The target was a CBS domain-containing protein from Myxococcota, or possibly one domain of it.

Target sequence: MSESSDTIAEIMSVDLVTVTEEQRLSHVRQLMSEHKIHHVPVVRDGACIGLISSTDLMRVNWGDLYSQTEAVTDALLDTVSIRDAMQEDLRVIHRDTSVVEAARLFADGMYHSLPVVDDDDRLVGMLTTTDLLRYLLRFAPGA

Starting nanobody, numbered sequentially along the chain: DVQLVESGGGLVQPGGSLRLSCAASESIFPILRLAWYRQGPGEQRELVAVIRIGGKADYADSVKGRFTISRDNAKNMVYLLMSNLRPEDTAVYYCNREGRRPWGQGTQVTVSS

A model of the two together, with the target as the first chain:
Amino acid sequence: MSESSDTIAEIMSVDLVTVTEEQRLSHVRQLMSEHKIHHVPVVRDGACIGLISSTDLMRVNWGDLYSQTEAVTDALLDTVSIRDAMQEDLRVIHRDTSVVEAARLFADGMYHSLPVVDDDDRLVGMLTTTDLLRYLLRFAPGA
Amino acid sequence: DVQLVESGGGLVQPGGSLRLSCAASESIFPILRLAWYRQGPGEQRELVAVIRIGGKADYADSVKGRFTISRDNAKNMVYLLMSNLRPEDTAVYYCNREGRRPWGQGTQVTVSS
Repeated sequence: MSESSDTIAEIMSVDLVTVTEEQRLSHVRQLMSEHKIHHVPVVRDGACIGLISSTDLMRVNWGDLYSQTEAVTDALLDTVSIRDAMQEDLRVIHRDTSVVEAARLFADGMYHSLPVVDDDDRLVGMLTTTDLLRYLLRFAPGA
Repeated sequence: DVQLVESGGGLVQPGGSLRLSCAASESIFPILRLAWYRQGPGEQRELVAVIRIGGKADYADSVKGRFTISRDNAKNMVYLLMSNLRPEDTAVYYCNREGRRPWGQGTQVTVSS
């Protein structure tokens, strides 16, 4: 078993759905629904500059927890720019981080997903708790 | 947000060395960039050095070859090793995440003969 030397680059999600600051916040909601994802990185010239979560969308759409139509929801979302809705306290993880070190970071419960970046701050992937669980299952009995 | 607290400043003669320390309230491991800034008497705050998550560092031209930024993830510390200090390096030094509020109190470095 070589699991202690494996990096997150080997297990991370690389088929990314991203947005730019110029796009509408309703587009983010649509992408989350279509791709069944809860976090969308915001990029500028390949660099990760932010992250939008489904929780961030709920904060913008505060008080409309029982929205009846997508049109009403999207109209409310589009009153706020992606830049204003995205998380300002961007946290990331480097692609060469070991799986064990990443698991240690996630085990404290502070993170459910993190953008993965390279040495030049370019977005190269997303690491999720699901990715870590799938990795663990590779070593489970019957694998 | 992470809190960053500076220490290690003092009075030193020209040509001397100091190591500044920056203690973080939580893991610095997921933080993209950490930096040292300084503000001299009557001057604007300026970037001195930045260290990226992968370990790459960049420096202002005025300090290249004399200053070294580093990070110790196990101790949640960022350091600035200053060598061959000059009177113009006299400033309050701040540790920060790319200019984000709030700024710490900083640590005073005074270089005088």

All structures and effects on binding described here were predicted by computation, not measured.

The first mutant carried P30H in the binder's CDR1, where Pro30 rested against target Arg91 and made a backbone-to-backbone hydrogen bond with Val92. Computed binding went down sharply. The mutant could not be placed reliably on the target, perhaps because a bulky ring fitted poorly so close to the paired backbones.

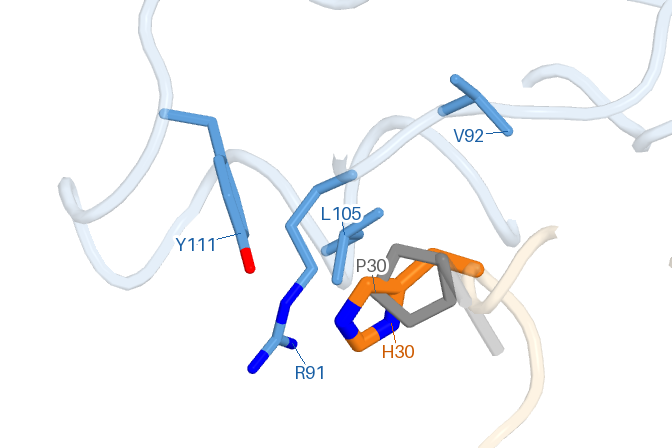
P30H beside target Arg91, Val92, Leu105 and Tyr111, with the old side chain gray, the new one orange and target residues blue. Dashes in these pictures mark polar contacts in a single prediction; only those that persist from model to model count as bonds in the text.

R52H changed a CDR2 arginine that only grazed the target's acidic loop of Asp119, Asp120 and Asp121. Predicted affinity rose. His52 formed a hydrogen bond with Asp121, suggesting that a compact, well-placed polar group was worth more here than a long, loosely engaged positive one. This mutant became the parent sequence.

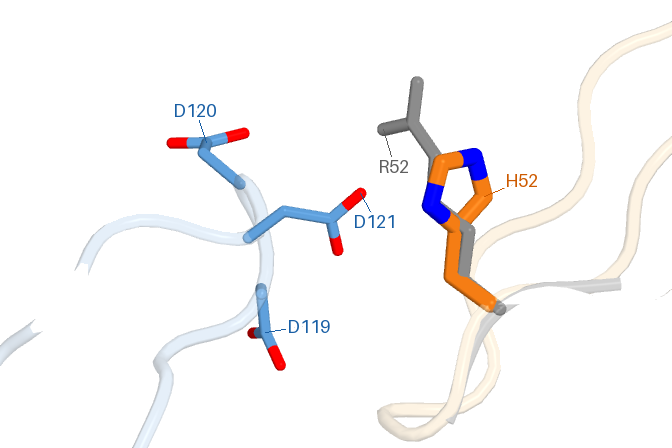
R52H with target Asp119, Asp120 and Asp121.

P30R replaced the binder proline that lay against target Arg91 and paired with the backbone of Val92. The edit was predicted to diminish binding greatly. No trustworthy complex emerged; the long side chain may have crowded the site while bringing a like charge near Arg91.

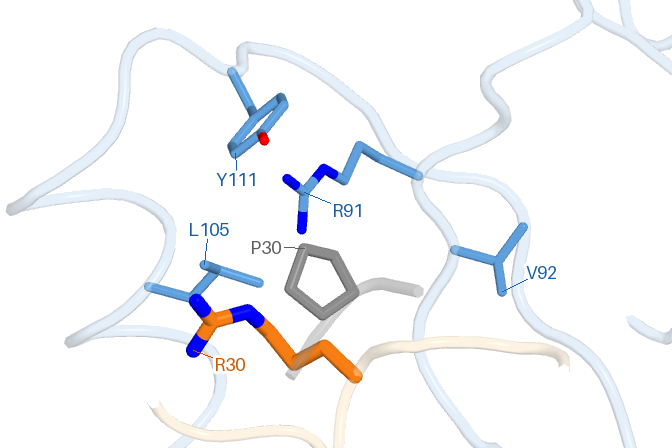
P30R with target Arg91, Val92, Leu105 and Tyr111.

In CDR2, G54R added a side chain where glycine had only skimmed target His94 and Asp119. This mutant was predicted to bind far more weakly, and its position on the target was uncertain. Despite the nearby acid, the loop may have needed glycine's small size or its freedom of backbone conformation.

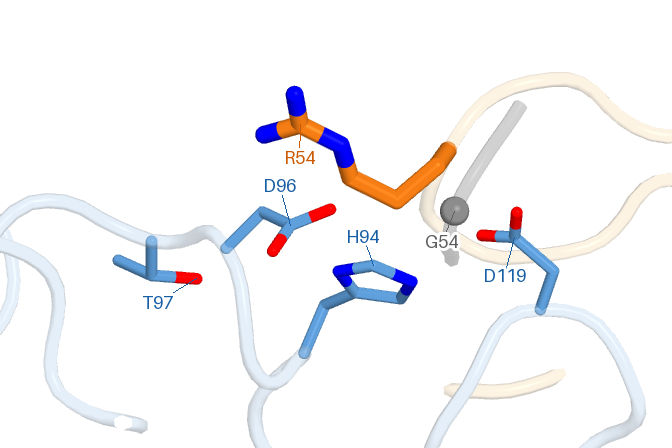
G54R with target His94, Asp96, Thr97 and Asp119.

P30W put tryptophan in place of the proline next to target Arg91 and Val92. Predicted affinity fell. Trp30 kept both contacts and reached Leu105 and Tyr111, while binder Phe29 gained contact with Glu101. The added contacts do not explain the loss, though fitting in so large a ring may have carried a cost.

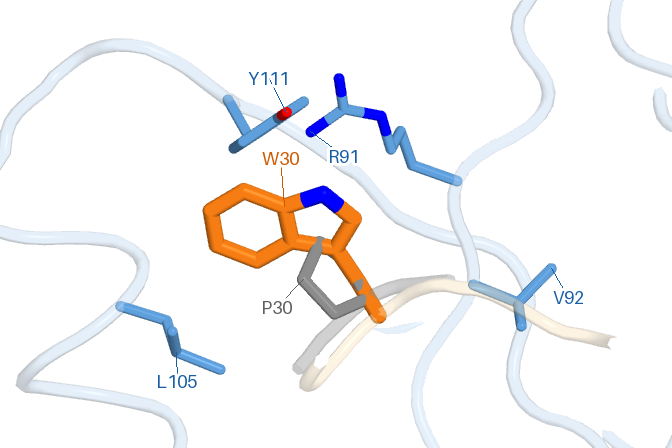
P30W with target Arg91, Val92, Leu105 and Tyr111.

F29L altered the neighboring CDR1 residue, whose ring lay against target Ile93, Thr97 and Leu105. Computed binding went up substantially. Leu29 touched Thr97 and the helix residues Glu101 and Leu105, and binder Pro30 now met Tyr111. The gain came even though binder Lys56 lost its salt bridge to Asp120 and binder Arg97 lost its hydrogen bond to the Leu90 backbone. A smaller hydrophobic side chain probably let CDR1 settle better against the helix. F29L joined R52H in the parent sequence.

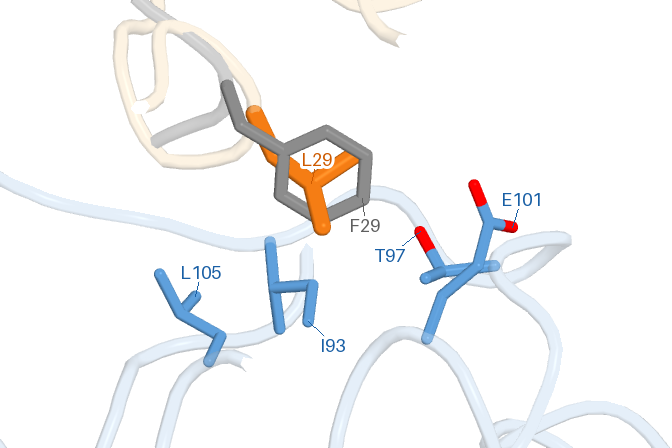
F29L with target Ile93, Thr97, Glu101 and Leu105.

R33A removed the CDR1 side chain that formed a salt bridge with target Asp121. The edit was expected to reduce affinity severely, and it left no dependable model of the complex. Alanine offers neither charge nor reach, so the result suggested that this ion pair helped anchor the binder.

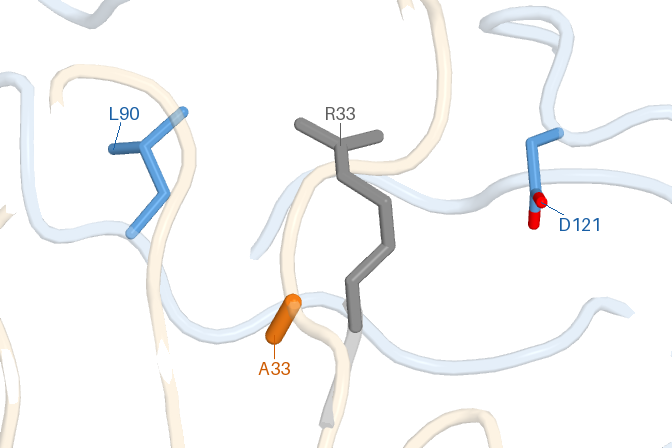
R33A with target Leu90 and Asp121.

Ser27 of CDR1, changed by S27R, had made only glancing contact with target Leu105. Predicted affinity fell steeply. With no convincing bound arrangement to inspect, the cause was unclear, although a long charged side chain would be an awkward neighbor for leucine.

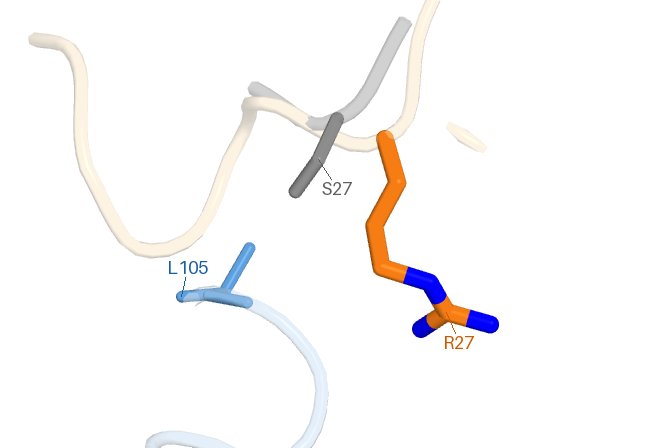
S27R with target Leu105.

R100N shortened a CDR3 arginine that hydrogen-bonded to the backbone of target Glu88 and leaned against Asp89. Computed binding stayed about the same. Asn100 made no lasting contact with the target, so the arginine's interactions apparently contributed little, as can happen at a solvent-exposed edge. The parent sequence kept Arg100.

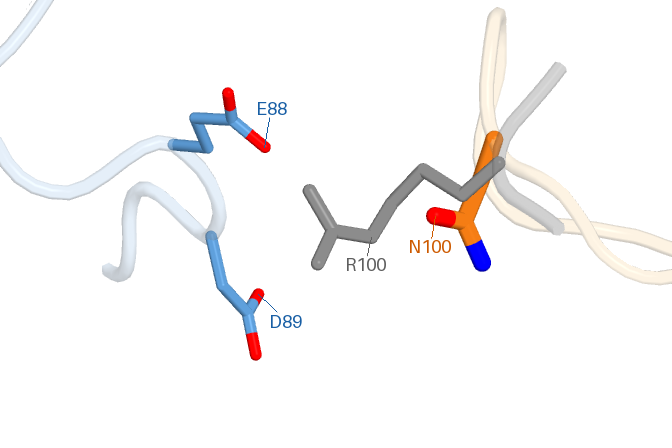
R100N with target Glu88 and Asp89.

K56M took the charge off a CDR2 lysine that by then only brushed target Asp119. The mutant was predicted to bind much more weakly and could not be docked with any certainty. So faint a contact does not account for that, but a positive charge can attract an acidic loop without forming a close salt bridge.

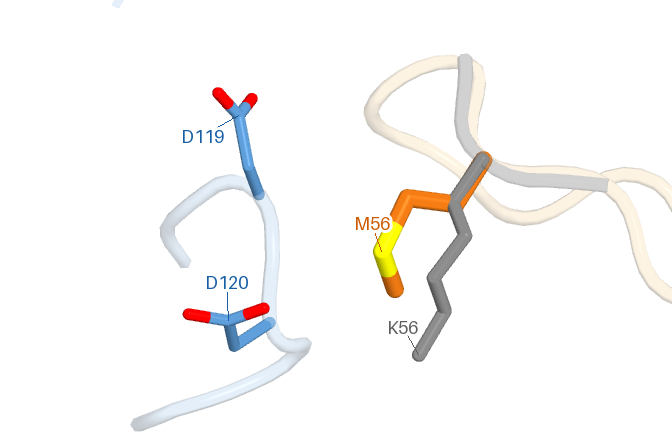
K56M, laid onto the pose of the parent sequence, with target Asp119 and Asp120.

L32T placed a smaller, polar residue in CDR1 where leucine had nestled against target Val92 and Asp121. Computed binding dropped a long way. Thr32 still touched Val92 but no longer reached Asp121, and binder Arg100 lost its hydrogen bond to the Glu88 backbone. Threonine probably left this space underfilled.

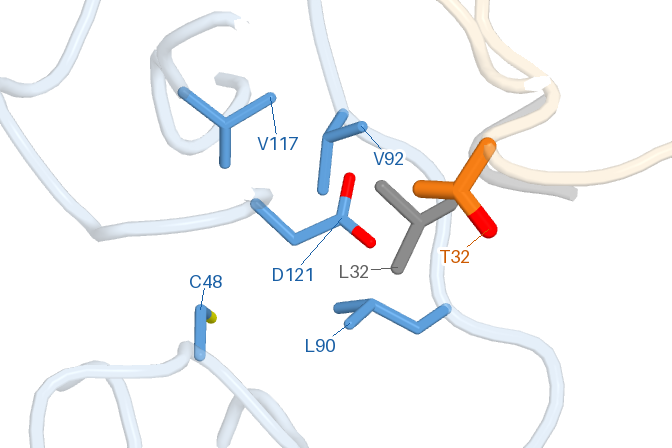
L32T with target Cys48, Leu90, Val92, Val117 and Asp121.

With E26L, a hydrophobic residue replaced the CDR1 glutamate that formed a salt bridge with target Arg91. This was predicted to diminish binding drastically, and no reliable binding geometry was found. Leucine cannot balance the arginine's charge, which may have mattered especially because binder Arg97 also sat near Arg91 in the starting design.

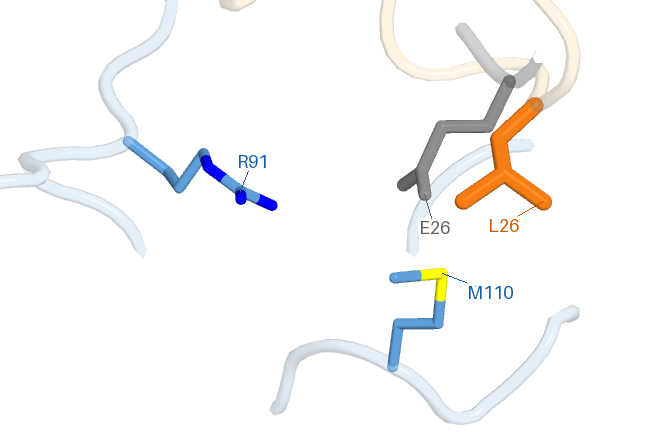
E26L with target Arg91 and Met110.

R33Q exchanged the binder's salt-bridge partner for target Asp121 for a neutral, polar residue. Predicted affinity again fell by a wide margin. Gln33 hardly reached Asp121. Taken with the alanine mutant, this implied that the position needed arginine's charge, its length or both, and that polarity alone was insufficient.

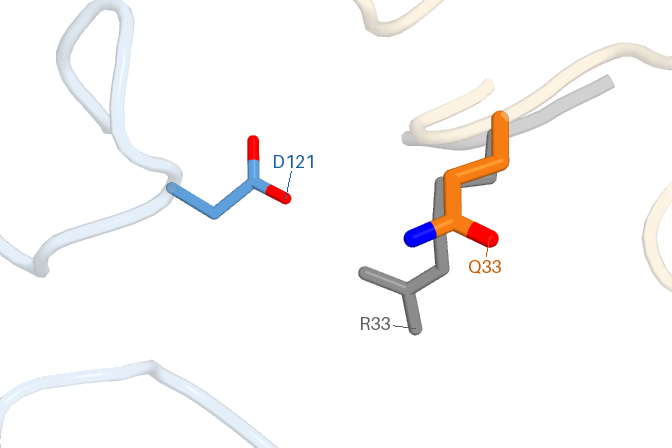
R33Q with target Asp121.

P30T changed a proline that now contacted target Arg91, Leu105 and Tyr111, besides pairing with the Val92 backbone. The edit was expected to enhance affinity. Thr30 preserved the backbone pairing and both touched and hydrogen-bonded to Arg91 and Tyr111. Binder Arg97 regained its bond to the Leu90 backbone, although Leu29 lost contact with Thr97 and Glu101. Threonine probably succeeded by adding polar interactions while staying close to proline in size, unlike histidine, arginine or tryptophan. The parent sequence became R52H+F29L+P30T.

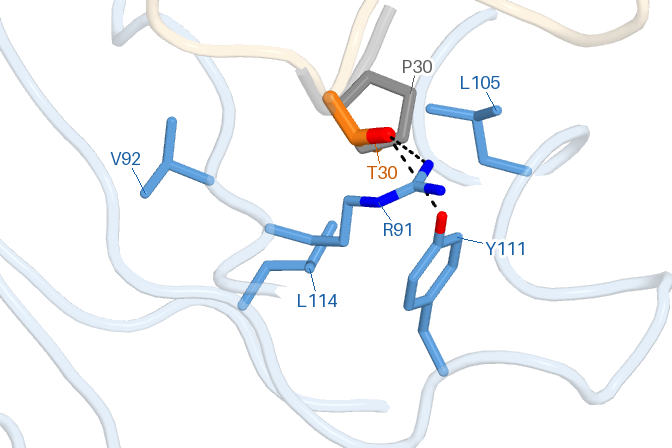
P30T with target Arg91, Val92, Leu105, Tyr111 and Leu114.

L32Y enlarged the binder leucine that sat against target Val92 and Asp121. Computed binding went down. Yet Tyr32 kept those contacts, added Leu90 and the strand residue Val117, and hydrogen-bonded to the backbones of Cys48 and Asp121. The contacts alone do not explain the decline. Since threonine had also lost ground, leucine's intermediate size and nonpolar character seemed the best match among the three.

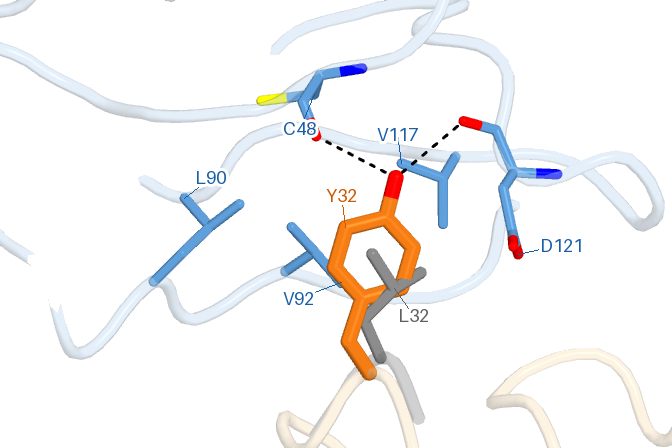
L32Y with target Cys48, Leu90, Val92, Val117 and Asp121.

G54Q introduced glutamine at the CDR2 glycine that lightly touched target His94 and Asp119. This mutant was predicted to bind far more weakly. Gln54 pressed against both residues and hydrogen-bonded to the Asp119 backbone, but binder His52 lost its hydrogen bond and its close contact with Asp121. As may have happened with arginine, a side chain here appeared to disturb how CDR2 sat on the acidic loop.

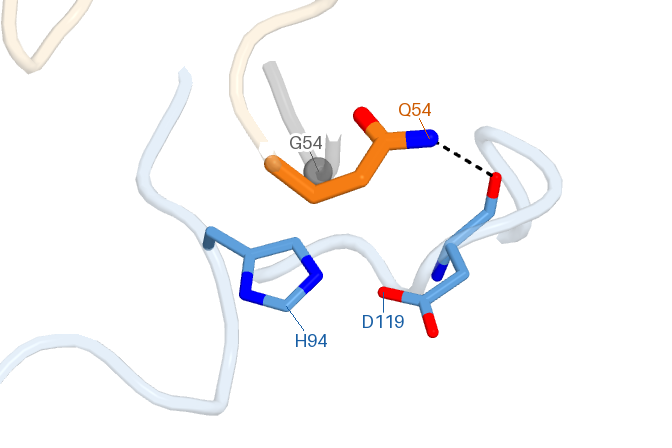
G54Q with target His94 and Asp119.

E26D shortened the binder's acidic partner for target Arg91 by one carbon. Predicted affinity was essentially unchanged. Asp26 maintained the salt bridge, and binder Thr30 picked up contact with Leu105. Set beside the leucine mutant, this suggested that negative charge mattered more than exact length. Glu26 stayed in the parent sequence.

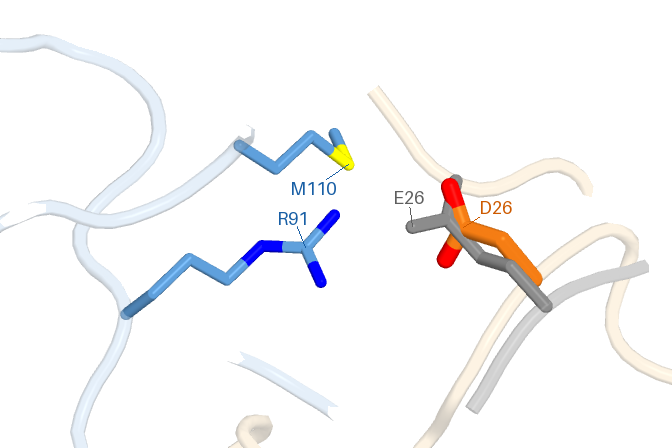
E26D with target Arg91 and Met110.

T30Y swapped in a larger hydroxyl-bearing residue for the threonine that hydrogen-bonded to target Arg91, Tyr111 and the Val92 backbone. It was expected to reduce affinity considerably. Tyr30 held on to Arg91 and Val92 and touched Leu105, but it lost Tyr111. Elsewhere in the binder, Leu29 left Leu105, His52 no longer lay snugly against Asp121, and Arg97 lost its bond to Leu90. The ring probably shifted the binder enough to loosen several distant contacts. Every bulky residue tried here had fared poorly, although size was not the whole story, since tryptophan cost the least relative to its own parent sequence.

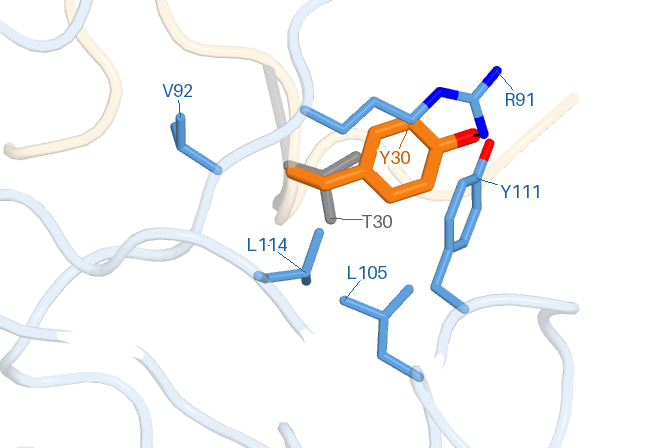
T30Y with target Arg91, Val92, Leu105, Tyr111 and Leu114.

The best design overall was R52H+F29L+P30T. It was predicted to bind far more tightly than the starting nanobody, and its interface was modelled with confidence.

Final sequence: DVQLVESGGGLVQPGGSLRLSCAASESILTILRLAWYRQGPGEQRELVAVIHIGGKADYADSVKGRFTISRDNAKNMVYLLMSNLRPEDTAVYYCNREGRRPWGQGTQVTVSS

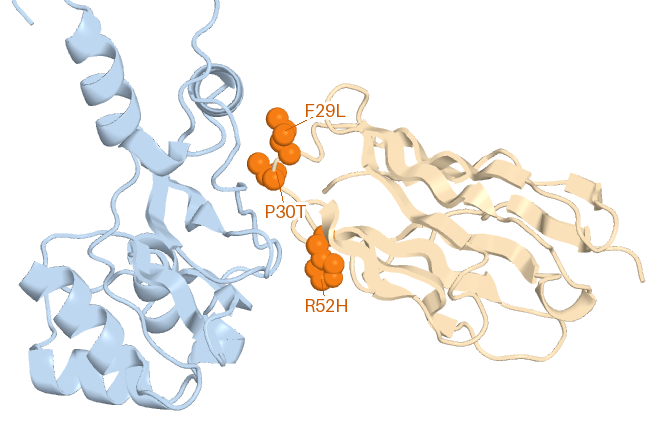
The whole final complex, with the target pale blue, the binder pale orange and the side chains that differ from the start as orange spheres.

On this target, the predictions favored a binder whose CDR1 lay closely along the loop containing Arg91 and Val92. Binder position 30 paired with the Val92 backbone and did best as threonine, small enough to fit and able to hydrogen-bond to Arg91 and Tyr111. Leucine was the preferred hydrophobic residue on either side, at position 29 against target Leu105 and at position 32 against Val92 and Asp121. Binder Ile53 also covered target Val92, Ile93 and His94, but was never varied.

Around that core, the predictions favored complementary charges and well-placed hydrogen bonds. Target Arg91 called for an acid at binder position 26, either glutamate or aspartate. The Asp119 to Asp121 loop was best served by binder Arg33 and His52, with Lys56 retained nearby. In CDR3, Arg97 formed a salt bridge with target Asp89 but went untested, whereas Arg100 could become asparagine with little predicted effect.

The changes to avoid, by these predictions, were bulky residues at binder position 30, arginine at 27, long side chains in place of Gly54, shrinking or enlarging Leu32, and loss of charge at 26, 33 or 56. Several mutants made new contacts and still had lower computed affinity, so a side chain that fitted without disturbing its neighbors was generally favored over one that simply touched more of the target.